Side-chain swaps in a minibinder modelled against a halobacterial SinR family protein

The target was a SinR family protein from Halobacteria, possibly a single domain of it.

Target sequence: MTVYEISYDLHEPGQDYEEIHEAIESLGPTFDALESTWLVDVSNKGAGDIADELTGVTDTNDSIVVTQIPKSGGGRWAYRNVSGGLGDWFDEHL

Starting binder sequence: QNFKDSALAQRVKKHADKVAKLVKALPAEGEDNGGRLSDAEVELFSVLVPKLAAKYAANEGNEEKRKKMTKFVKSMFKNVKEIAKALLFQ

Modelled complex:
């Protein structure tokens, strides 16, 4: 299991964000951190695999970045003014 | 690791009877249906991720987009099979 941060910019007018949310939620346990940033715990997939799969549910003008969060080391994550539970989520999944 | 608490697992439990039936009807892993979803796959897709299923239907005639969506869906079904094994077929 590996924790990824997924960030996206959807550029098409009227695009329904629920489609990409459904896709991200299908990858594994998630945390809805920001409007366009999610955390996900994924088994046996690399960042490139995740990005490739998400192109199936986004348009060609949309941007996606997938970043792995390391399991160890200092300064791996921080947050301010995010709904409660993100720290607990990291403790459970990282 | 804890797929049981994922949104996908919750949807599998919500639709347990349909999912159990449809998972058994899925093509074997590795079968190539010409890059297209079978009837059982389309129905399971529609049960679990209805917004994506609507997008798939809206892209009839866009073969490149449907091919990419099919790749996503087949990857998702590997997770669905694991969830069903853990929650429905125990």
């Amino acid at each position: 299991m590996t924790v990824y941060e997924i960030s996206y910019d959807l550029h098409e007018p009227g695009q329904d964000y629920e489609e990409i949310h459904e896709a991200i939620e299908s990858l594994g346990p998630t945390f809805d951190a920001l409007e366009s940033t999610w955390l996900v715990d994924v088994s046996n997939k690399g960042a490139g695999d995740i990005a490739d799969e998400l192109t199936g549910v986004t348009d060609t003008n949309d941007s996606i970045v997938v970043t792995q969060i390391p399991k160890s080391g200092g300064g791996r994550w921080a947050y301010r003014n995010v709904s409660g539970g993100l720290g607990d989520w990291f403790d459970e999944h990282l | 690791q804890n797929f049981k608490d994922s949104a996908l697992a919750q949807r599998v439990k919500k639709h347990a009877d349909k999912v159990a039936k449809l998972v058994k009807a899925l093509p074997a892993e590795g079968e190539d249906n010409g890059g297209r979803l079978s009837d059982a796959e389309v129905e399971l897709f529609s049960v679990l991720v209805p917004k994506l299923a609507a997008k798939y239907a809206a892209n009839e005639g866009n073969e490149e987009k449907r091919k990419k969506m099919t790749k996503f869906v087949k990857s998702m079904f590997k997770n669905v099979k694991e969830i069903a094994k853990a929650l429905l077929f125990q």

All structures and binding effects described here were predicted by computation, and none was measured.

Round 1. The binder swaps Asp5Glu and Phe72Tyr were strongly disfavored by the calculation, so the starting design remained the baseline. No reliable bound arrangement was found. Asp5, in a loop, had been near the like-charged target Glu92, and glutamate kept that charge. Phe72, in helix 5, had rested against target Ala23, Glu53 and Val57, where an added hydroxyl might have lacked room or a partner. Either swap could have been responsible.

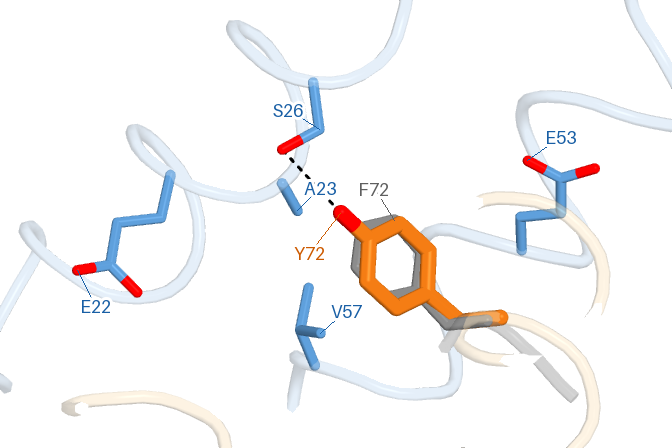
Phe72Tyr, with the old side chain in gray, the new one in orange and target Glu22, Ala23, Ser26, Glu53 and Val57 in blue. Here and below, any dashes link polar atoms that lie close in one sampled model; some don't hold up in repeat predictions, and the text doesn't count them.

Round 2. Arg11Lys ranked about level with the baseline and was not kept. Arg11, in helix 1, had formed a salt bridge with target Glu25, whereas lysine only grazed target Glu22. The bridge from binder Lys55 to target Asp59 also disappeared. Neither pairing therefore seemed essential, perhaps because exposed charges gain little over their interactions with water.

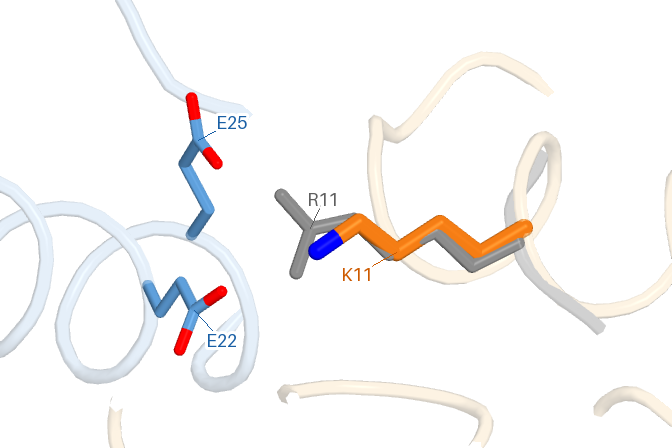
Arg11Lys beside target Glu22 and Glu25.

Round 3. Arg11Tyr with Phe72Val was predicted to destabilize the complex severely and was discarded. The variant could not be placed on the target with any certainty. Tyrosine removed the positive charge facing target Glu25, and valine offered much less surface to target Ala23 and Val57 than the phenyl ring had. A gap at position 72 was a plausible cause, although the swaps were not separated.

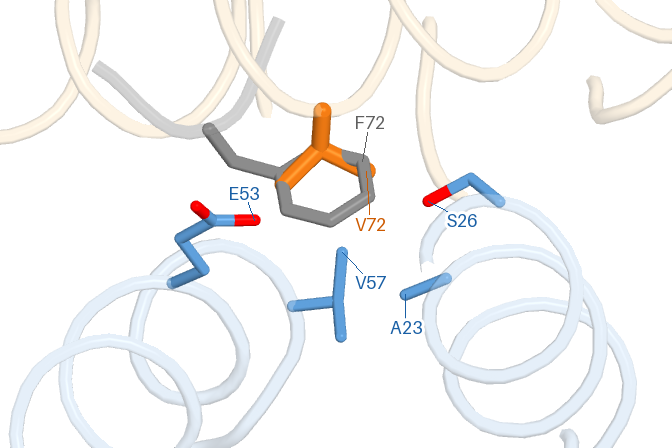
Phe72Val among target Ala23, Ser26, Glu53 and Val57.

Round 4. Gln1Ala left the ranking essentially unchanged, and the baseline stood. The binder's first residue had touched target Met1, while alanine made no lasting contact. This meeting of chain ends, which are often mobile, apparently contributed little.

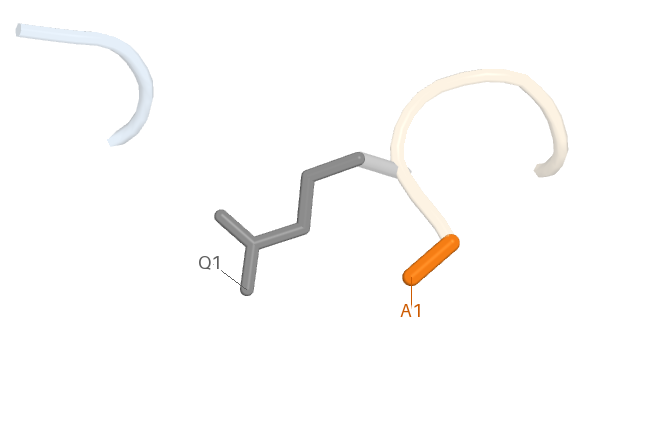
Gln1Ala, with the old binder superposed on the new pose and no target residue near enough to be drawn.

Round 5. The variant carrying Gln1Tyr and Val49Arg was predicted to bind far more weakly and was dropped. Its position on the target was uncertain. Gln1 had lain against target Met1, and Val49, in the loop before helix 4, against target Glu22. Arginine might have been expected to suit that acidic neighbor, but its length may have been awkward there. An effect of the terminal tyrosine could not be excluded.

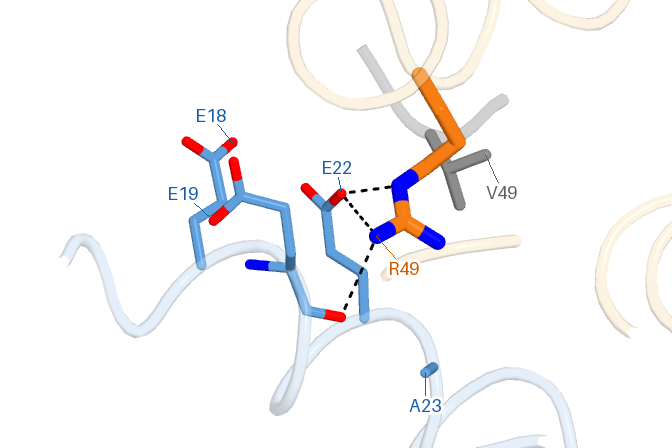
Val49Arg near target Glu18, Glu19, Glu22 and Ala23.

Round 6. Ala7Asn was neither favored nor disfavored to any clear degree and was not retained. Both residues, in helix 1, leaned against target Glu25. The amide gained no hydrogen bond, which suggested that the site accepted a small polar group without rewarding it.

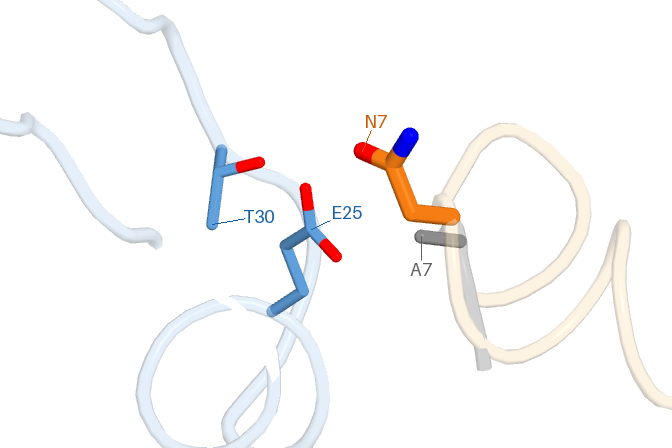
Ala7Asn beside target Glu25 and Thr30.

Round 7. Lys55Gly ranked far lower than the baseline, which was kept. The calculation no longer settled on a dependable complex. From helix 4, Lys55 had lain along target Glu19 and Val57 and formed salt bridges with target Glu19 and Asp59. Glycine removed both the charge and the aliphatic stem, and it also tends to weaken helices. Since the Asp59 bridge had been lost harmlessly in round 2, that bridge alone was unlikely to explain the result.

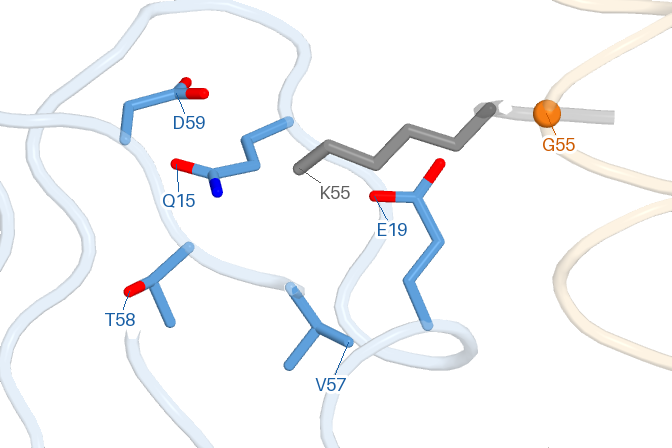
Lys55Gly, superposed on the earlier design's pose, with target Gln15, Glu19, Val57, Thr58 and Asp59.

Round 8. With Lys65Trp, the calculation predicted a large destabilization, and the swap was rejected. No trustworthy binding geometry emerged. Lys65, in helix 5, had hydrogen-bonded to the backbone of target Thr55, Gly56 and Thr58, at the end of a target helix. An ammonium group suits the free carbonyls at such a helix end, and a bulky, neutral indole probably could not replace it.

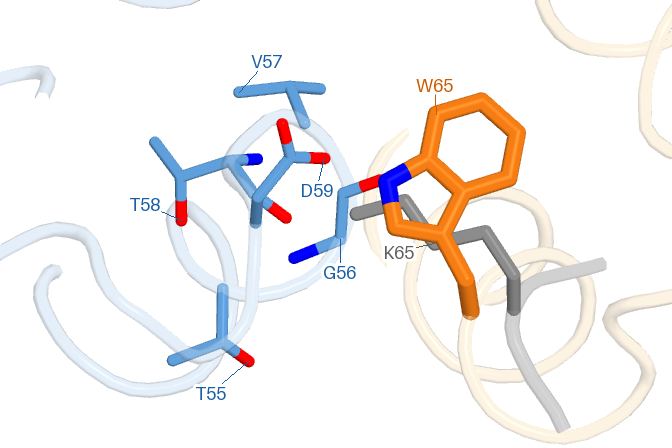
Lys65Trp, superposed on the earlier design's pose, with the target stretch from Thr55 to Asp59.

Round 9. Phe3His was favored by the calculation and entered the baseline. Phe3, in the N-terminal loop, had only brushed target Leu27 and Pro29, and histidine had no persistent target contact. The contacts did not explain the gain, although a more polar ring may have suited a largely exposed position.

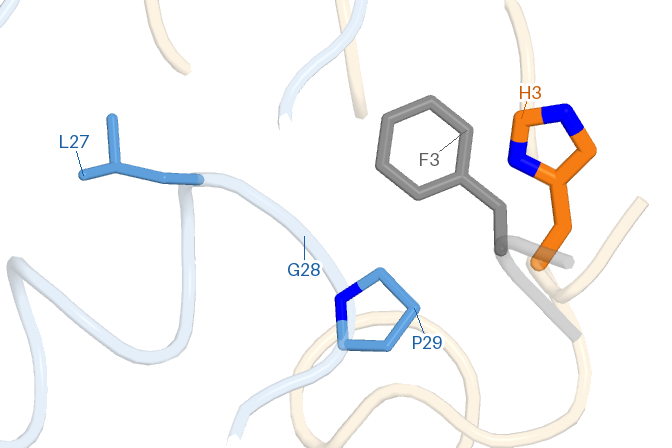
Phe3His near target Leu27, Gly28 and Pro29.

Round 10. Val49Phe with Leu52Gln ranked lower, so neither was carried forward. Phenylalanine still met target Glu22. Leu52, in helix 4, had reached target Ala23 and Val57, but glutamine lost these contacts while touching target Glu19 and hydrogen-bonding to Glu22. Binder Lys51 also lost its backbone hydrogen bond to target Glu22. Uncovering the nonpolar patch may have been costly, but the phenylalanine could also have contributed.

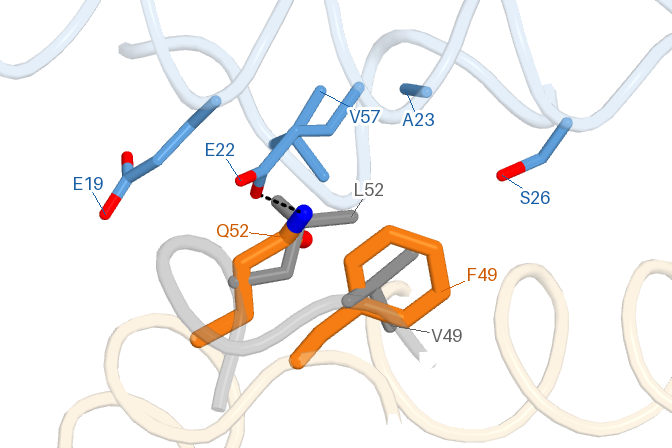
Leu52Gln and Val49Phe with target Glu19, Glu22, Ala23, Ser26 and Val57.

Round 11. Weaker binding was predicted for Val49Gln with Gly61Lys, and the baseline was unchanged. Glutamine kept the contact with target Glu22, loop position 61 made no regular target contact with either residue, and binder Met69 newly met target Gly56. Nothing in these contacts accounted for the decline. Either swap might have disturbed its own loop, since glycine in particular allows turns that other residues adopt poorly.

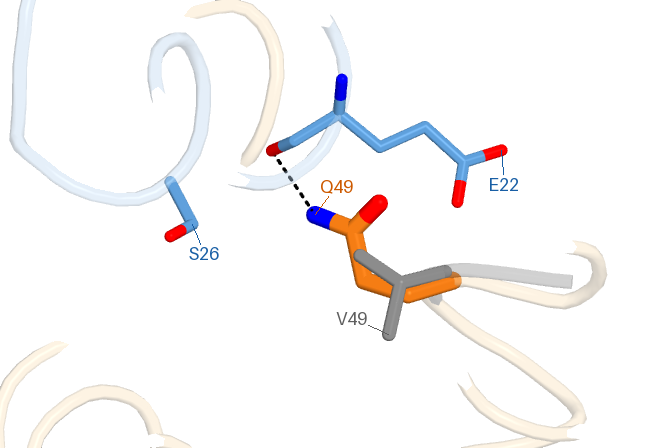
Val49Gln beside target Glu22 and Ser26.

Round 12. Pro50Asn was heavily disfavored and was set aside. The variant had no well-defined placement on the target. Pro50 had made only marginal contact with target Glu22, too little to explain so large an effect. It stood at the start of helix 4, however, where its rigid ring may have held the neighboring binder residues in position against the target.

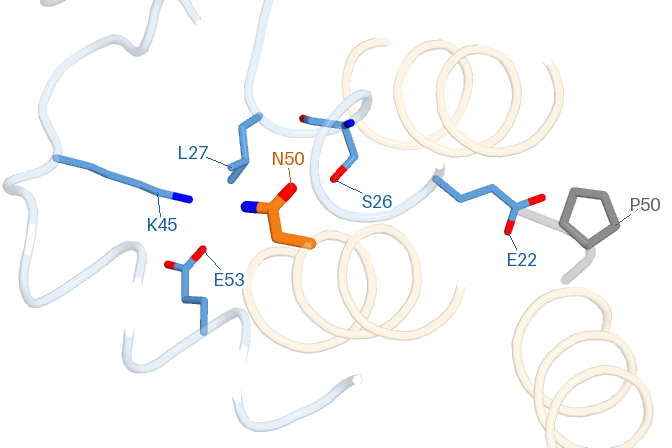
Pro50Asn, superposed on the earlier design's pose, with target Glu22, Ser26, Leu27, Lys45 and Glu53.

Round 13. Lys51Ser and Ser75Tyr together were predicted to stabilize the complex, and both joined the baseline. In helix 4, Ser51 gave up the lysine's salt bridge with target Glu18, but kept the backbone hydrogen bond to target Glu22 and added a side-chain bond to it. In helix 5, Ser75 had hydrogen-bonded to target Lys45 and Glu53. Tyrosine instead lay against target Leu27, Val42 and Lys45 and bonded to the backbone of target Ser43. Elsewhere, binder Lys68 bonded to target Thr55, binder Met69 met target Gly56 and Val57, and binder Asp5 was no longer close to target Glu92. Both the short hydroxyl and the added aromatic surface were plausible benefits, and neither could be credited alone.

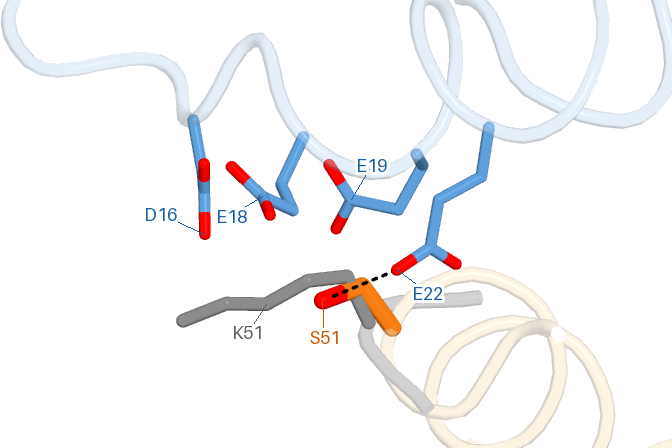
Lys51Ser with target Asp16, Glu18, Glu19 and Glu22.

Round 14. Asp5Ser with the reversion Tyr75Ser ranked lower, and the baseline kept Asp5 and Tyr75. Ser5 made a faint contact with target Pro29, where aspartate had by then had no stable partner. Ser75 recovered its hydrogen bonds to target Lys45 and Glu53, but the contacts with target Leu27, Val42 and Ser43 were lost, as was the bond from binder Lys68 to target Thr55. This supported a preference for the ring at position 75, although the accompanying swap left some doubt.

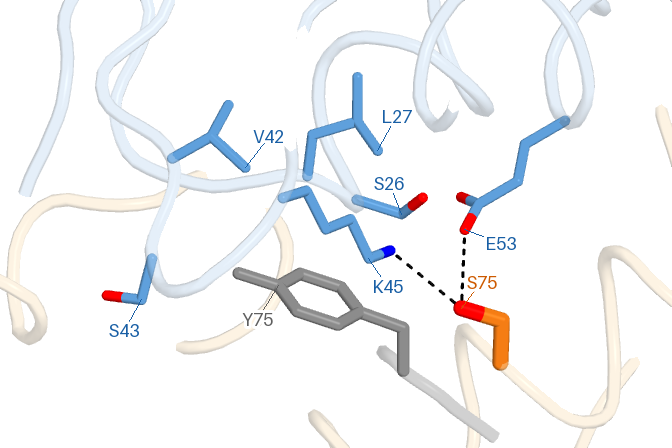
Tyr75Ser among target Ser26, Leu27, Val42, Ser43, Lys45 and Glu53.

Round 15. The design with Leu52Tyr and Glu63Pro was predicted to bind more tightly and became the baseline. Like leucine, Tyr52 covered target Ala23 and Val57 and made a backbone hydrogen bond to target Glu22. Position 63 engaged the target neither before nor after, so no new partner explained the gain. The ring may have covered the nonpolar patch more fully. Alternatively, proline may have stiffened the start of helix 5, or the loss of a negative charge may have suited this acidic target.

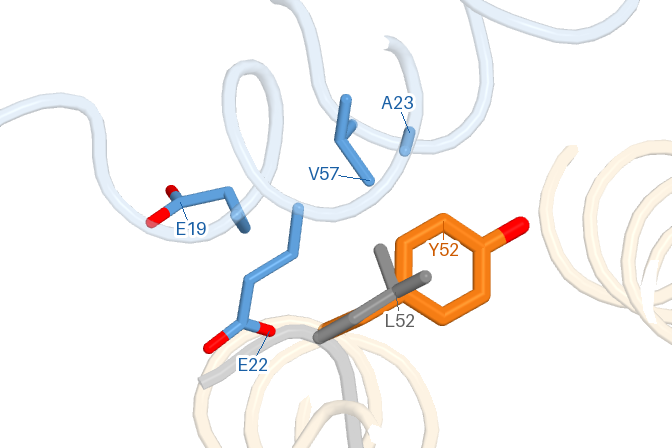
Leu52Tyr with target Glu19, Glu22, Ala23 and Val57.

Round 16. Val49Phe, on its own, was disfavored and was not adopted. The ring kept the contact with target Glu22 and extended to target Ser26. Binder Phe72 lost its own contact with Ser26 and gained one with target Lys45, while binder Met76 gained target Ala23. The larger residue thus appeared to displace existing packing, and its additional reach brought no predicted benefit.

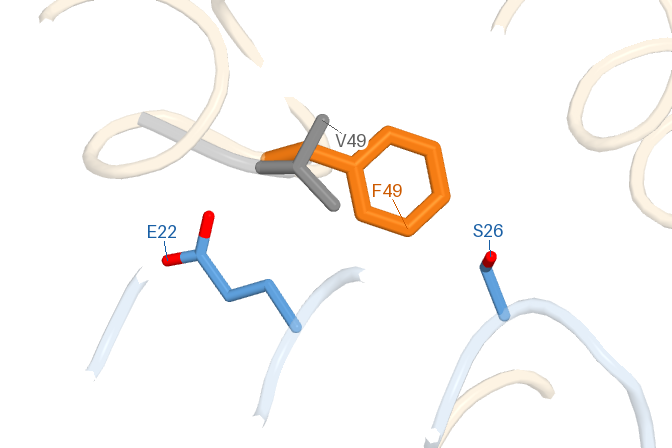
Val49Phe beside target Glu22 and Ser26.

Round 17. Asn2Asp combined with Val49Phe ranked far lower, leaving the baseline in place. Phe49 again reached target Ser26, and binder Phe72 again lost it. Asn2, in the N-terminal loop, had skimmed target Pro29, whereas aspartate lay near the like-charged target Glu92. Because the decline exceeded that for Val49Phe alone, the aspartate probably added a penalty, perhaps through charge repulsion.

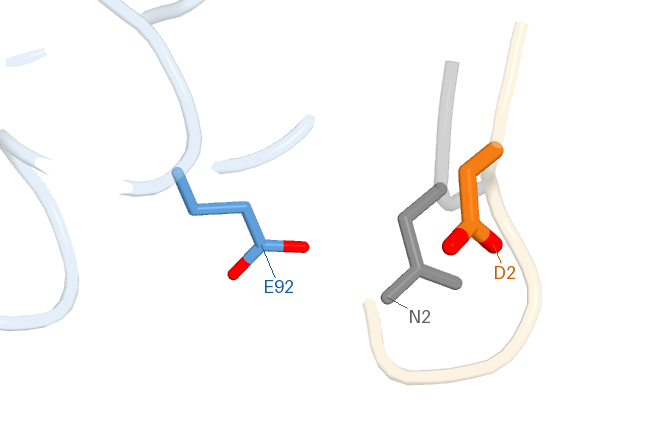
Asn2Asp near target Glu92.

Round 18. Lys4Ser with Val49Phe was predicted to destabilize the complex and was not kept. Neither lysine nor serine at loop position 4 held a contact with the target. Phe49 produced the same contact changes as in round 16, so it was the likelier cause, and the serine did not make up for it.

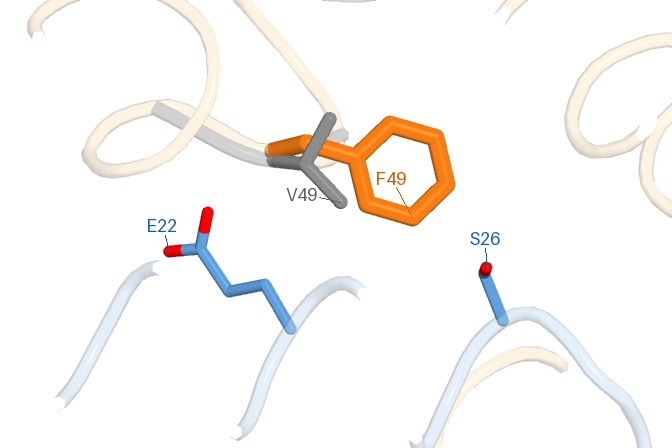
Val49Phe, in the variant also carrying Lys4Ser, with target Glu22 and Ser26.

The best design overall was the baseline from round 15, carrying Phe3His, Lys51Ser, Leu52Tyr, Glu63Pro and Ser75Tyr. It ranked far higher than the starting design, and its interface was modelled with confidence.

Final binder sequence: QNHKDSALAQRVKKHADKVAKLVKALPAEGEDNGGRLSDAEVELFSVLVPSYAAKYAANEGNPEKRKKMTKFVKYMFKNVKEIAKALLFQ

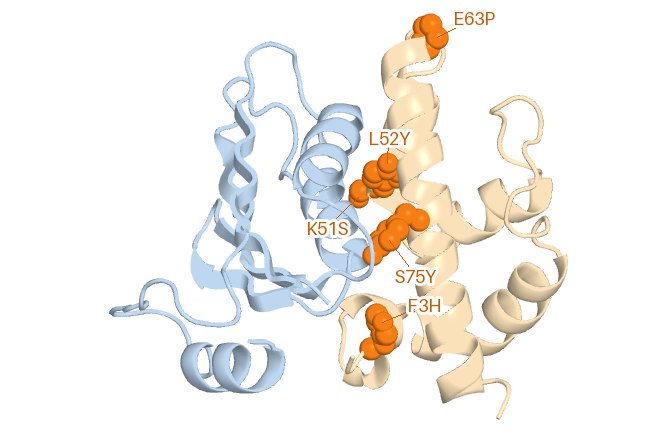
The final complex, with the target in pale blue, the binder in pale orange and the side chains that differ from the start as orange spheres.

Taken together, the predictions favored a binder whose helices 4 and 5 covered the nonpolar surface around target Ala23, Leu27 and Val57 and offered hydrogen-bond donors and positive charges around it. The preferred core had aromatic side chains at binder positions 52, 72 and 75, supported by Met69 and Met76. Tyr52 covered target Ala23 and Val57, Phe72 met target Ala23, Ser26, Leu27 and Glu53, and Tyr75 combined packing against target Leu27 with a bond to the backbone of target Ser43. These preferences rested on rounds with paired swaps, as did that for a small hydroxyl at position 51 facing target Glu22.

Single swaps supported keeping the compact Val49, the rigid Pro50, Lys55 against target Val57, and Lys65 as a donor to the target backbone around Thr58. In the final model, binder Lys68 also paired with target Asp52, Lys71 with target Asp49 and Glu53, and Asn79 with the backbone of target Ser26 and Leu27, although none of these was varied. Positions 1, 7 and 11 tolerated modest changes, and position 3 favored histidine over phenylalanine. The predictions argued against bulk at positions 49 and 65, glycine at 55, asparagine at 50 and an acidic residue at 2 near target Glu92. With less certainty, they also disfavored replacing Phe72 or putting small or flexible polar side chains at 52 and 75.